# Designing a nanobody against a Vagococcus SCP2 domain-containing protein

Target, the SCP2 domain-containing protein or one domain of it: MLEERRKAEMISHELLRYFFTQRTKGIQMSIVFEDNQFVVTVQGEMANSPQDLEDFTWLLSVERDPDLDEYAEGLVGTHHEAEDFALLGIMTDKAEVDFTEGKLTVKLYRAFLFQK

Starting nanobody, numbered sequentially along the chain: QVQLVESGGGLVQAGGSLRLSCAASGRTRALQAMGWFRQAQGKEREFVATITWFGDRTYYTNSVKGRFTISRDDATNTVYLQMNSLKPEDTAIYYCAAALVTYSDGNLEPSGYDYWGQGTQVTVSS

In silico complex, binder last:
Amino acid sequence: MLEERRKAEMISHELLRYFFTQRTKGIQMSIVFEDNQFVVTVQGEMANSPQDLEDFTWLLSVERDPDLDEYAEGLVGTHHEAEDFALLGIMTDKAEVDFTEGKLTVKLYRAFLFQK
Amino acid sequence: QVQLVESGGGLVQAGGSLRLSCAASGRTRALQAMGWFRQAQGKEREFVATITWFGDRTYYTNSVKGRFTISRDDATNTVYLQMNSLKPEDTAIYYCAAALVTYSDGNLEPSGYDYWGQGTQVTVSS
């Protein structure tokens, strides 16, 4: 569980970086731990849908790879390229991306893996 | 990178029913919405129905409300369009479409979709 709390912190940090690259008026965030997963939600108000939103969604869709969790952790906060948001895909199972009435919402889901 | 395959089209008499399926393959994790459009001969492609992942919202064009139902099966990455009480004016090629982002209008325009199937013909005879 402590490892998963650290993962939630890192995922939240990277997701916030995307929102900060978009001229948002305000950001609201939640992290919810459920029995078998956690969910990170970030919402930001902005005038227009980001021009790179489809590219961002595509990067979020990179398949999760638990074997790369440690590698992805080492790269969080060091990226200078758009492809670095693929780290969110590597660390998560599902992403939901919505732009409705001037509000961008991104939800990232990560299931707990309790296998030996 | 995403492929959409429609099935279930065919010839049916007015008042009949058909169920269209659209199976998505490839990088399906990227998809945020899927929907159905149709194009009758000599007309522009028009919105029929859409379903979004965010909020599990469904949207229908007015002429099909109460007759058509869109649904999805997450386990198979498949979207269905159940078409009841079919009318001759429903005759068209039906296209499945998929989008990388959900928009405020529920992706009611063709420009909001990134991937398209090849279409399946639905013909409703009187």

All structures and binding outcomes here come from computation, not from measurement.

## Candidate 1

Problem: The starting nanobody is the first incumbent, or best design so far. What does Asp114→Arg in its CDR3 loop do?

Solution: Predicted affinity increases greatly. Asp114 puts a negative charge near the target's Glu54, whereas arginine forms a salt bridge with it. Turning repulsion into attraction probably explains the gain, and this candidate becomes the incumbent.

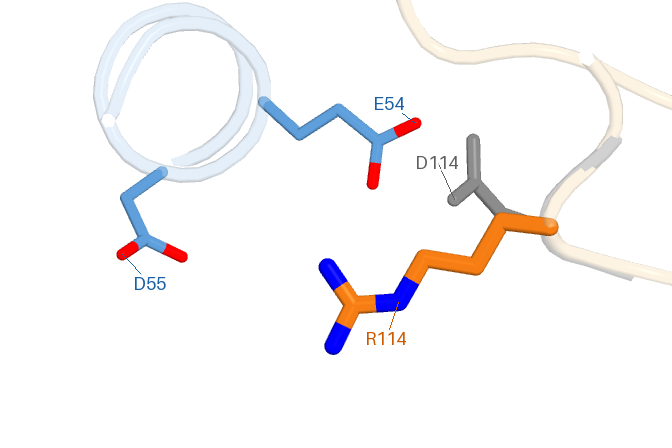
Asp114→Arg near target Glu54 and Asp55, with the old side chain gray, the new one orange and target residues blue. Dashes in these pictures mark polar contacts in a single prediction; the text goes by what most predictions agree on, which may be fewer bonds.

## Candidate 2

Problem: How does the incumbent respond to Arg27→Ser in CDR1 together with Thr102→His and Tyr115→Asn in CDR3?

Solution: It is predicted to bind much more weakly. Ser27 still touches target Trp58 but lacks arginine's hydrogen bonds to Trp58 and Ser61. His102 loses a hydrogen bond to the target's Val97 backbone, and Asn115 gives up a faint contact with Trp58. This candidate alone cannot apportion the blame.

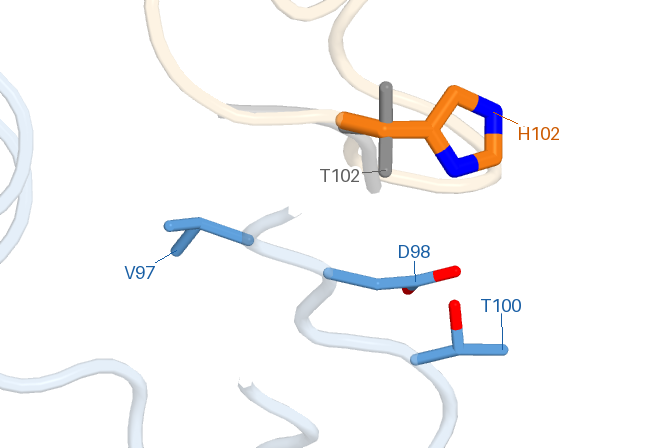
Thr102→His with target Val97, Asp98 and Thr100.

## Candidate 3

Problem: What happens with Thr102→His alone?

Solution: Predicted affinity decreases. Both residues pair backbone to backbone with target Val97 and Phe99 and hydrogen-bond to Asp98. Threonine makes a further bond to the Val97 backbone, presumably through its hydroxyl, which histidine does not reproduce. The milder loss suggests that candidate 2's other replacements also cost something.

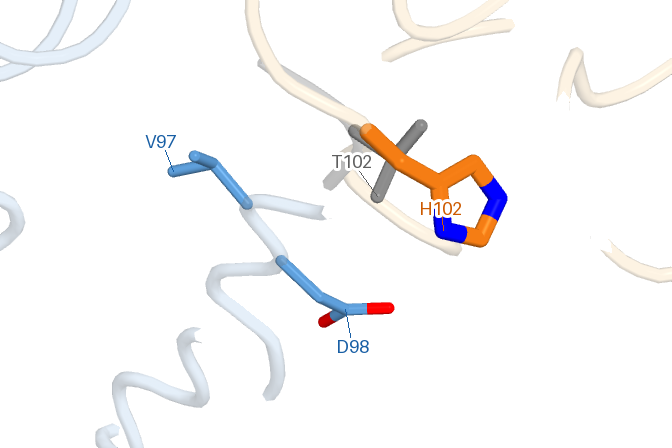
Thr102→His beside target Val97 and Asp98.

## Candidate 4

Problem: Can a smaller polar residue serve there, as in Thr102→Asn?

Solution: Predicted affinity decreases sharply. The pose shifts, and Asn102 bonds to target Glu81 and Asp84 instead of the Val97–Phe99 strand. Threonine's branched side chain favors an extended backbone, which may help hold the original pairing.

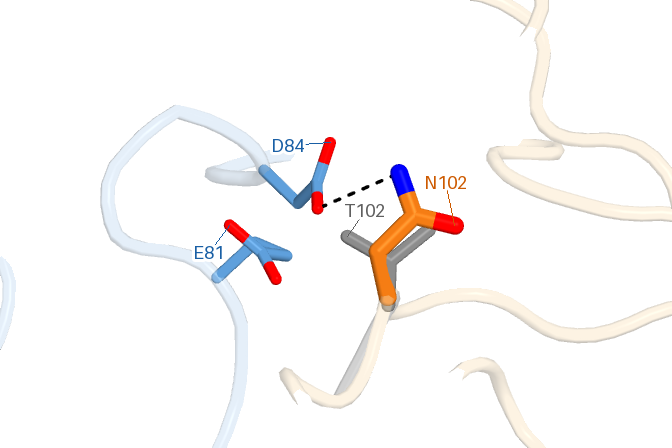
Thr102→Asn with target Glu81 and Asp84, the old binder laid onto the new pose.

## Candidate 5

Problem: What follows from Arg29→His in CDR1?

Solution: The candidate is predicted to bind more weakly. Arg29 hydrogen-bonds to the backbone of target Leu60, Val62, Gly89, Thr92 and Asp93, while histidine contacts only Ser61. Backbone oxygens welcome a long, positively charged donor, and histidine is probably too short and too often neutral.

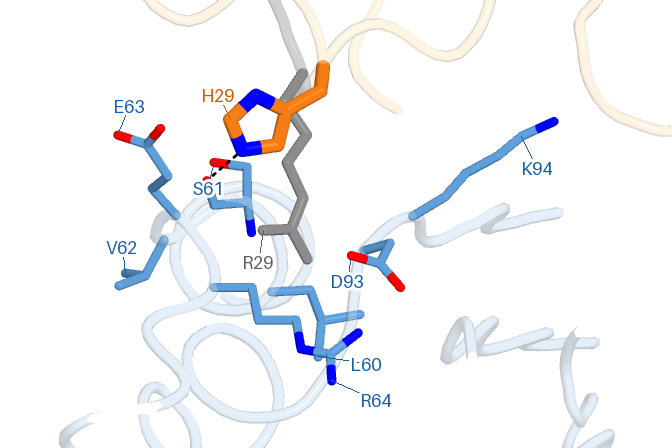
Arg29→His with target Leu60 through Arg64, Asp93 and Lys94.

## Candidate 6

Problem: How does Val101→Trp in CDR3 fare?

Solution: A large decrease in predicted affinity follows. Valine rests against target Leu53, Glu54 and Val97. Tryptophan trades Glu54 for Phe99, and the binder's Tyr103 loses its own contact with Phe99. The large ring may crowd a spot between helix and strand that suits a compact hydrophobic group.

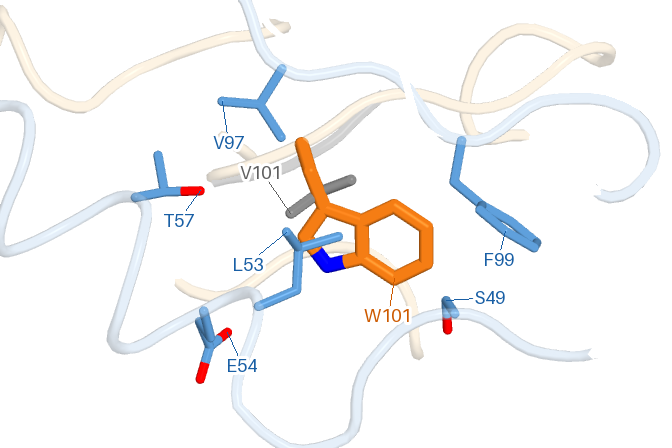
Val101→Trp among target Leu53, Glu54, Thr57, Val97 and Phe99.

## Candidate 7

Problem: What is the effect of Phe54→Pro in CDR2?

Solution: The nanobody is predicted to bind far more weakly. Phe54 lies against target Asp98, Thr105 and Lys107, but the proline variant cannot be placed reliably. Losing the broad ring or constraining the loop's backbone could each be responsible.

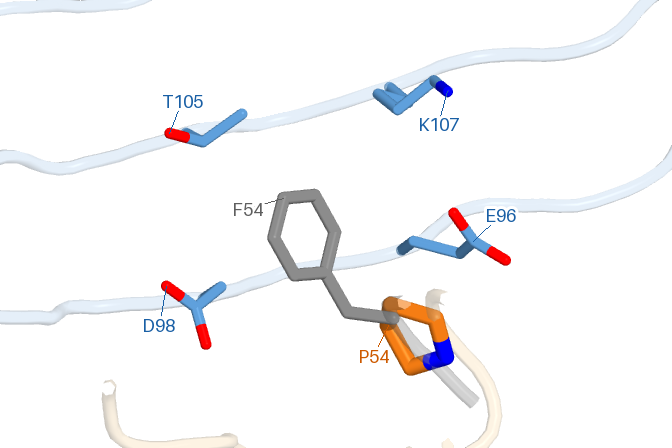
Phe54→Pro laid onto the incumbent's pose, near target Glu96, Asp98, Thr105 and Lys107.

## Candidate 8

Problem: What does Leu100→Arg in CDR3 bring?

Solution: Predicted affinity decreases steeply. Leucine sits against Glu54 and Thr57 of the target's helix, and its backbone hydrogen-bonds to Thr57. With arginine, no dependable pose emerges. Despite the nearby acid, this position appears to need nonpolar packing.

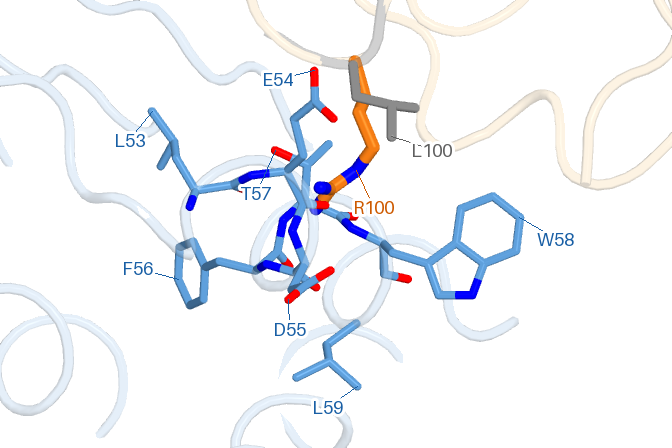
Leu100→Arg laid onto the incumbent's pose, beside target Leu53 through Leu59.

## Candidate 9

Problem: What happens when Tyr103→Gly removes a CDR3 side chain?

Solution: Predicted affinity is essentially unchanged. Tyrosine leans on target Phe99, whereas glycine merely grazes Asp98 through Thr100. A salt bridge from the binder's Arg57 to target Asp98 also disappears. Neither contact seems essential, and the incumbent stays.

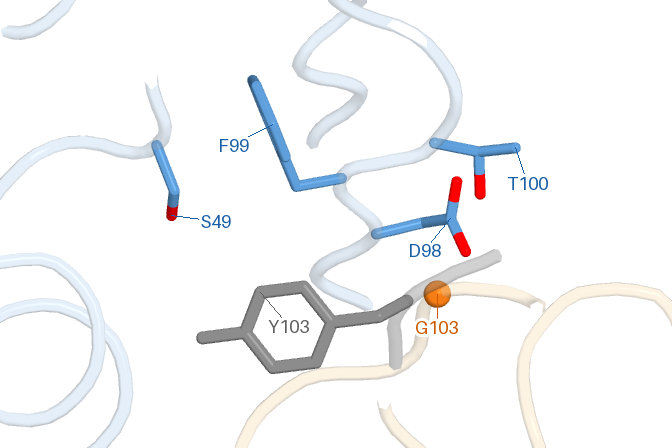
Tyr103→Gly near target Ser49, Asp98, Phe99 and Thr100.

## Candidate 10

Problem: How does Trp53→Gln in CDR2 affect binding?

Solution: This candidate is predicted to bind more tightly and becomes the incumbent. Tryptophan only brushes target Glu96, and glutamine makes no lasting contact. Meanwhile the binder's Phe54 moves from target Asp98, Thr105 and Lys107 to Lys94 and Glu96. The benefit may be indirect, with less bulk letting the loop settle differently.

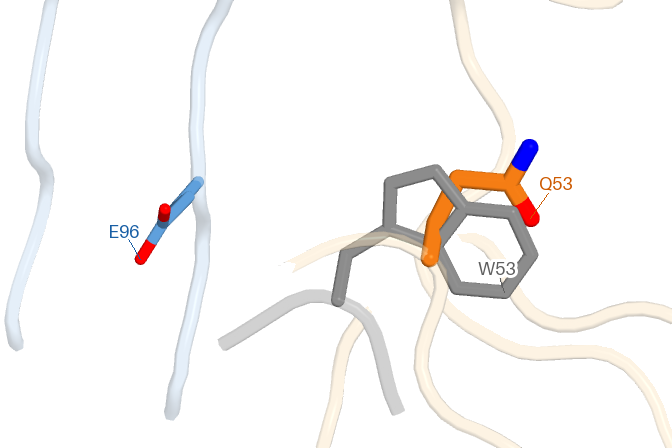
Trp53→Gln beside target Glu96.

## Candidate 11

Problem: What comes of Ala30→Ile in CDR1?

Solution: Predicted affinity decreases greatly. Alanine touches target Trp58, while isoleucine meets Thr57, Leu60 and Ser61. The binder's Arg27 and Arg29 lose hydrogen bonds to target Trp58 and Thr92, respectively, suggesting that the added bulk displaces its neighbors.

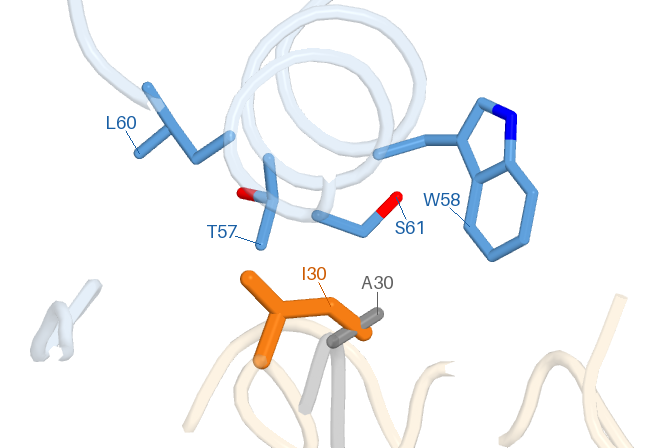
Ala30→Ile with target Thr57, Trp58, Leu60 and Ser61.

## Candidate 12

Problem: What does the neutral replacement Arg114→Asn do in CDR3?

Solution: The result is predicted to bind more weakly. A hydrogen bond to target Glu54 takes the place of the salt bridge. Together with candidate 1, this suggests that positive charge helps beyond simply removing repulsion.

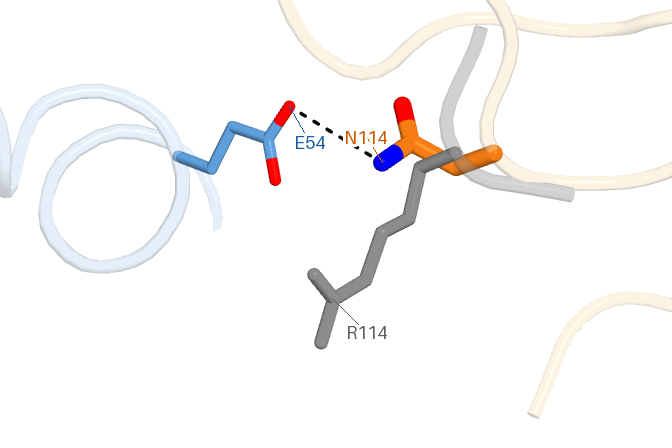
Arg114→Asn beside target Glu54.

## Candidate 13

Problem: How does a larger hydrophobic residue fare in CDR3, with Leu100→Trp?

Solution: Predicted affinity decreases. Tryptophan keeps leucine's packing against target Glu54 and Thr57 and extends to Trp58 and Ser61, but the backbone bond to Thr57 is lost. The binder's Arg27 and Arg29 also shed hydrogen bonds, so the wider coverage apparently disturbs CDR1.

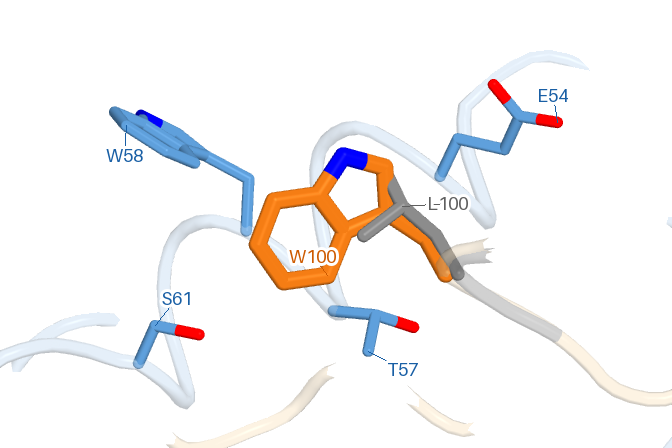
Leu100→Trp against target Glu54, Thr57, Trp58 and Ser61.

## Candidate 14

Problem: What is the outcome of Arg114→His?

Solution: The nanobody is predicted to bind much more weakly. Histidine touches and hydrogen-bonds to target Glu54 but forms no salt bridge, again pointing to the value of a full positive charge. The contacts do not explain why it fares worse than asparagine.

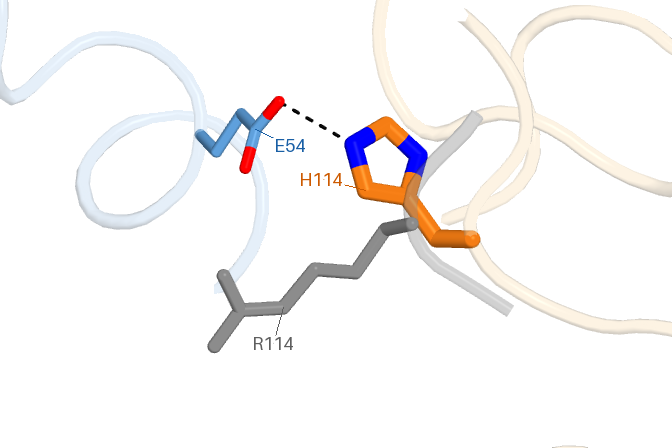
Arg114→His next to target Glu54.

## Candidate 15

Problem: What happens when Arg29→Lys in CDR1 is combined with Leu108→Asn and Tyr115→Met in CDR3?

Solution: Predicted affinity increases, and all three replacements pass into the new incumbent. Lysine, long and positive like arginine, keeps the bonds to the backbone of target Leu60, Val62, Gly89 and Thr92, though not Asp93. Met115 packs against target Trp58, which tyrosine only skimmed. Position 108 has no stable target contact before or after. No single replacement can be credited.

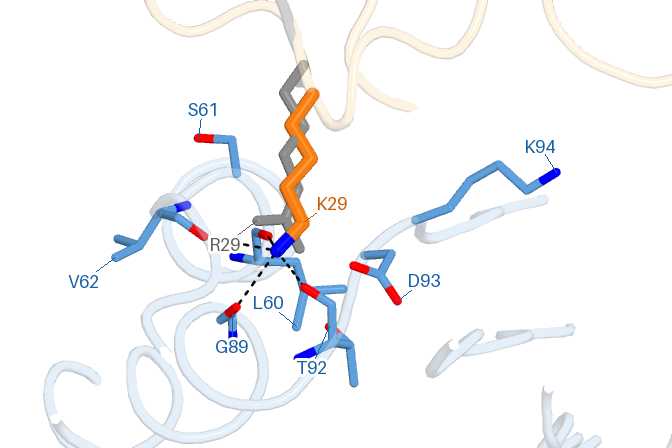
Arg29→Lys among target Leu60, Ser61, Val62, Gly89, Thr92 and Asp93.

## Candidate 16

Problem: How do Tyr103→Asn, Ser104→Asp and Arg114→Asn act together in CDR3?

Solution: The combination is predicted to bind more weakly. Asn103 largely loses tyrosine's contact with target Phe99. Asp104 keeps serine's contact with Thr100 and adds a hydrogen bond to the target's Glu101 backbone. Asn114 trades the incumbent's salt bridge, now with Asp55, for a hydrogen bond to Glu54. Candidate 12 makes that lost charge a plausible contributor.

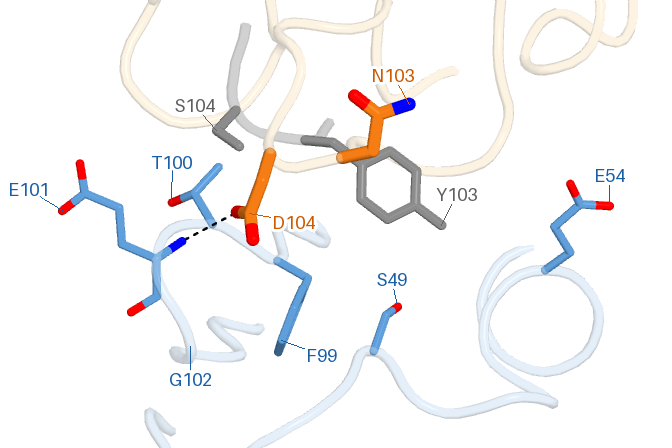
Ser104→Asp and Tyr103→Asn near target Phe99, Thr100 and Glu101.

## Candidate 17

Problem: What does Lys29→Tyr do in CDR1?

Solution: Predicted affinity decreases sharply. Tyrosine rests on target Ser61 and Val62 but makes none of lysine's hydrogen bonds, and the binder's Arg114 loses its salt bridge to Asp55. As with histidine, a ring seems a poor substitute for a flexible, charged donor.

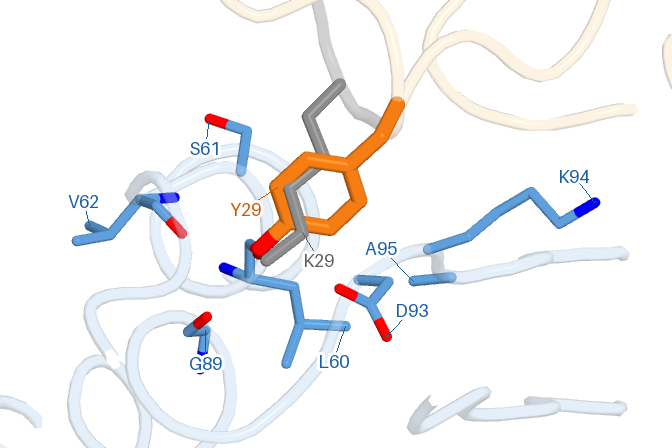
Lys29→Tyr near target Leu60, Ser61, Val62, Gly89 and Asp93.

## The final design and what the target wants

Candidate 15 is the best overall, carrying Arg29→Lys, Trp53→Gln, Leu108→Asn, Asp114→Arg and Tyr115→Met. It is predicted to bind far more tightly than the start, with a confidently modelled interface.

Final nanobody: QVQLVESGGGLVQAGGSLRLSCAASGRTKALQAMGWFRQAQGKEREFVATITQFGDRTYYTNSVKGRFTISRDDATNTVYLQMNSLKPEDTAIYYCAAALVTYSDGNNEPSGYRMWGQGTQVTVSS

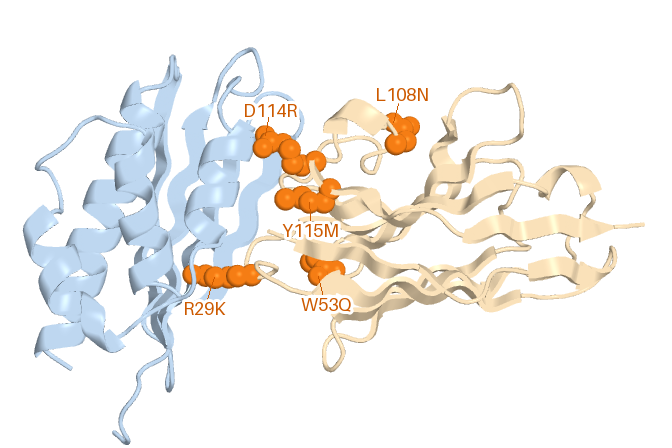
The final complex, with the target pale blue, the binder pale orange and side chains that differ from the start as orange spheres.

The predictions favor positive charge at two binder positions: arginine at 114, facing the target's Glu54 and Asp55, and lysine or arginine at 29, reaching the backbone of Leu60, Val62, Gly89 and Thr92. They favor Thr102 for pairing with the target's Val97–Phe99 strand, which the binder's Gln32 also hydrogen-bonds to, although that position is untested.

Along the target's helix, they favor modest nonpolar side chains in Ala30, Leu100 and Val101. Arg27 and Met115 contact target Trp58, but neither is tested alone. In CDR2, they favor keeping Phe54 beside a glutamine at 53, while the ring at CDR3 position 103 appears dispensable.

The changes to avoid, by these predictions, are acidic or neutral residues at 114, rings at 29, extra bulk at 30, 100 or 101, arginine at 100, proline at 54, and histidine or asparagine at 102.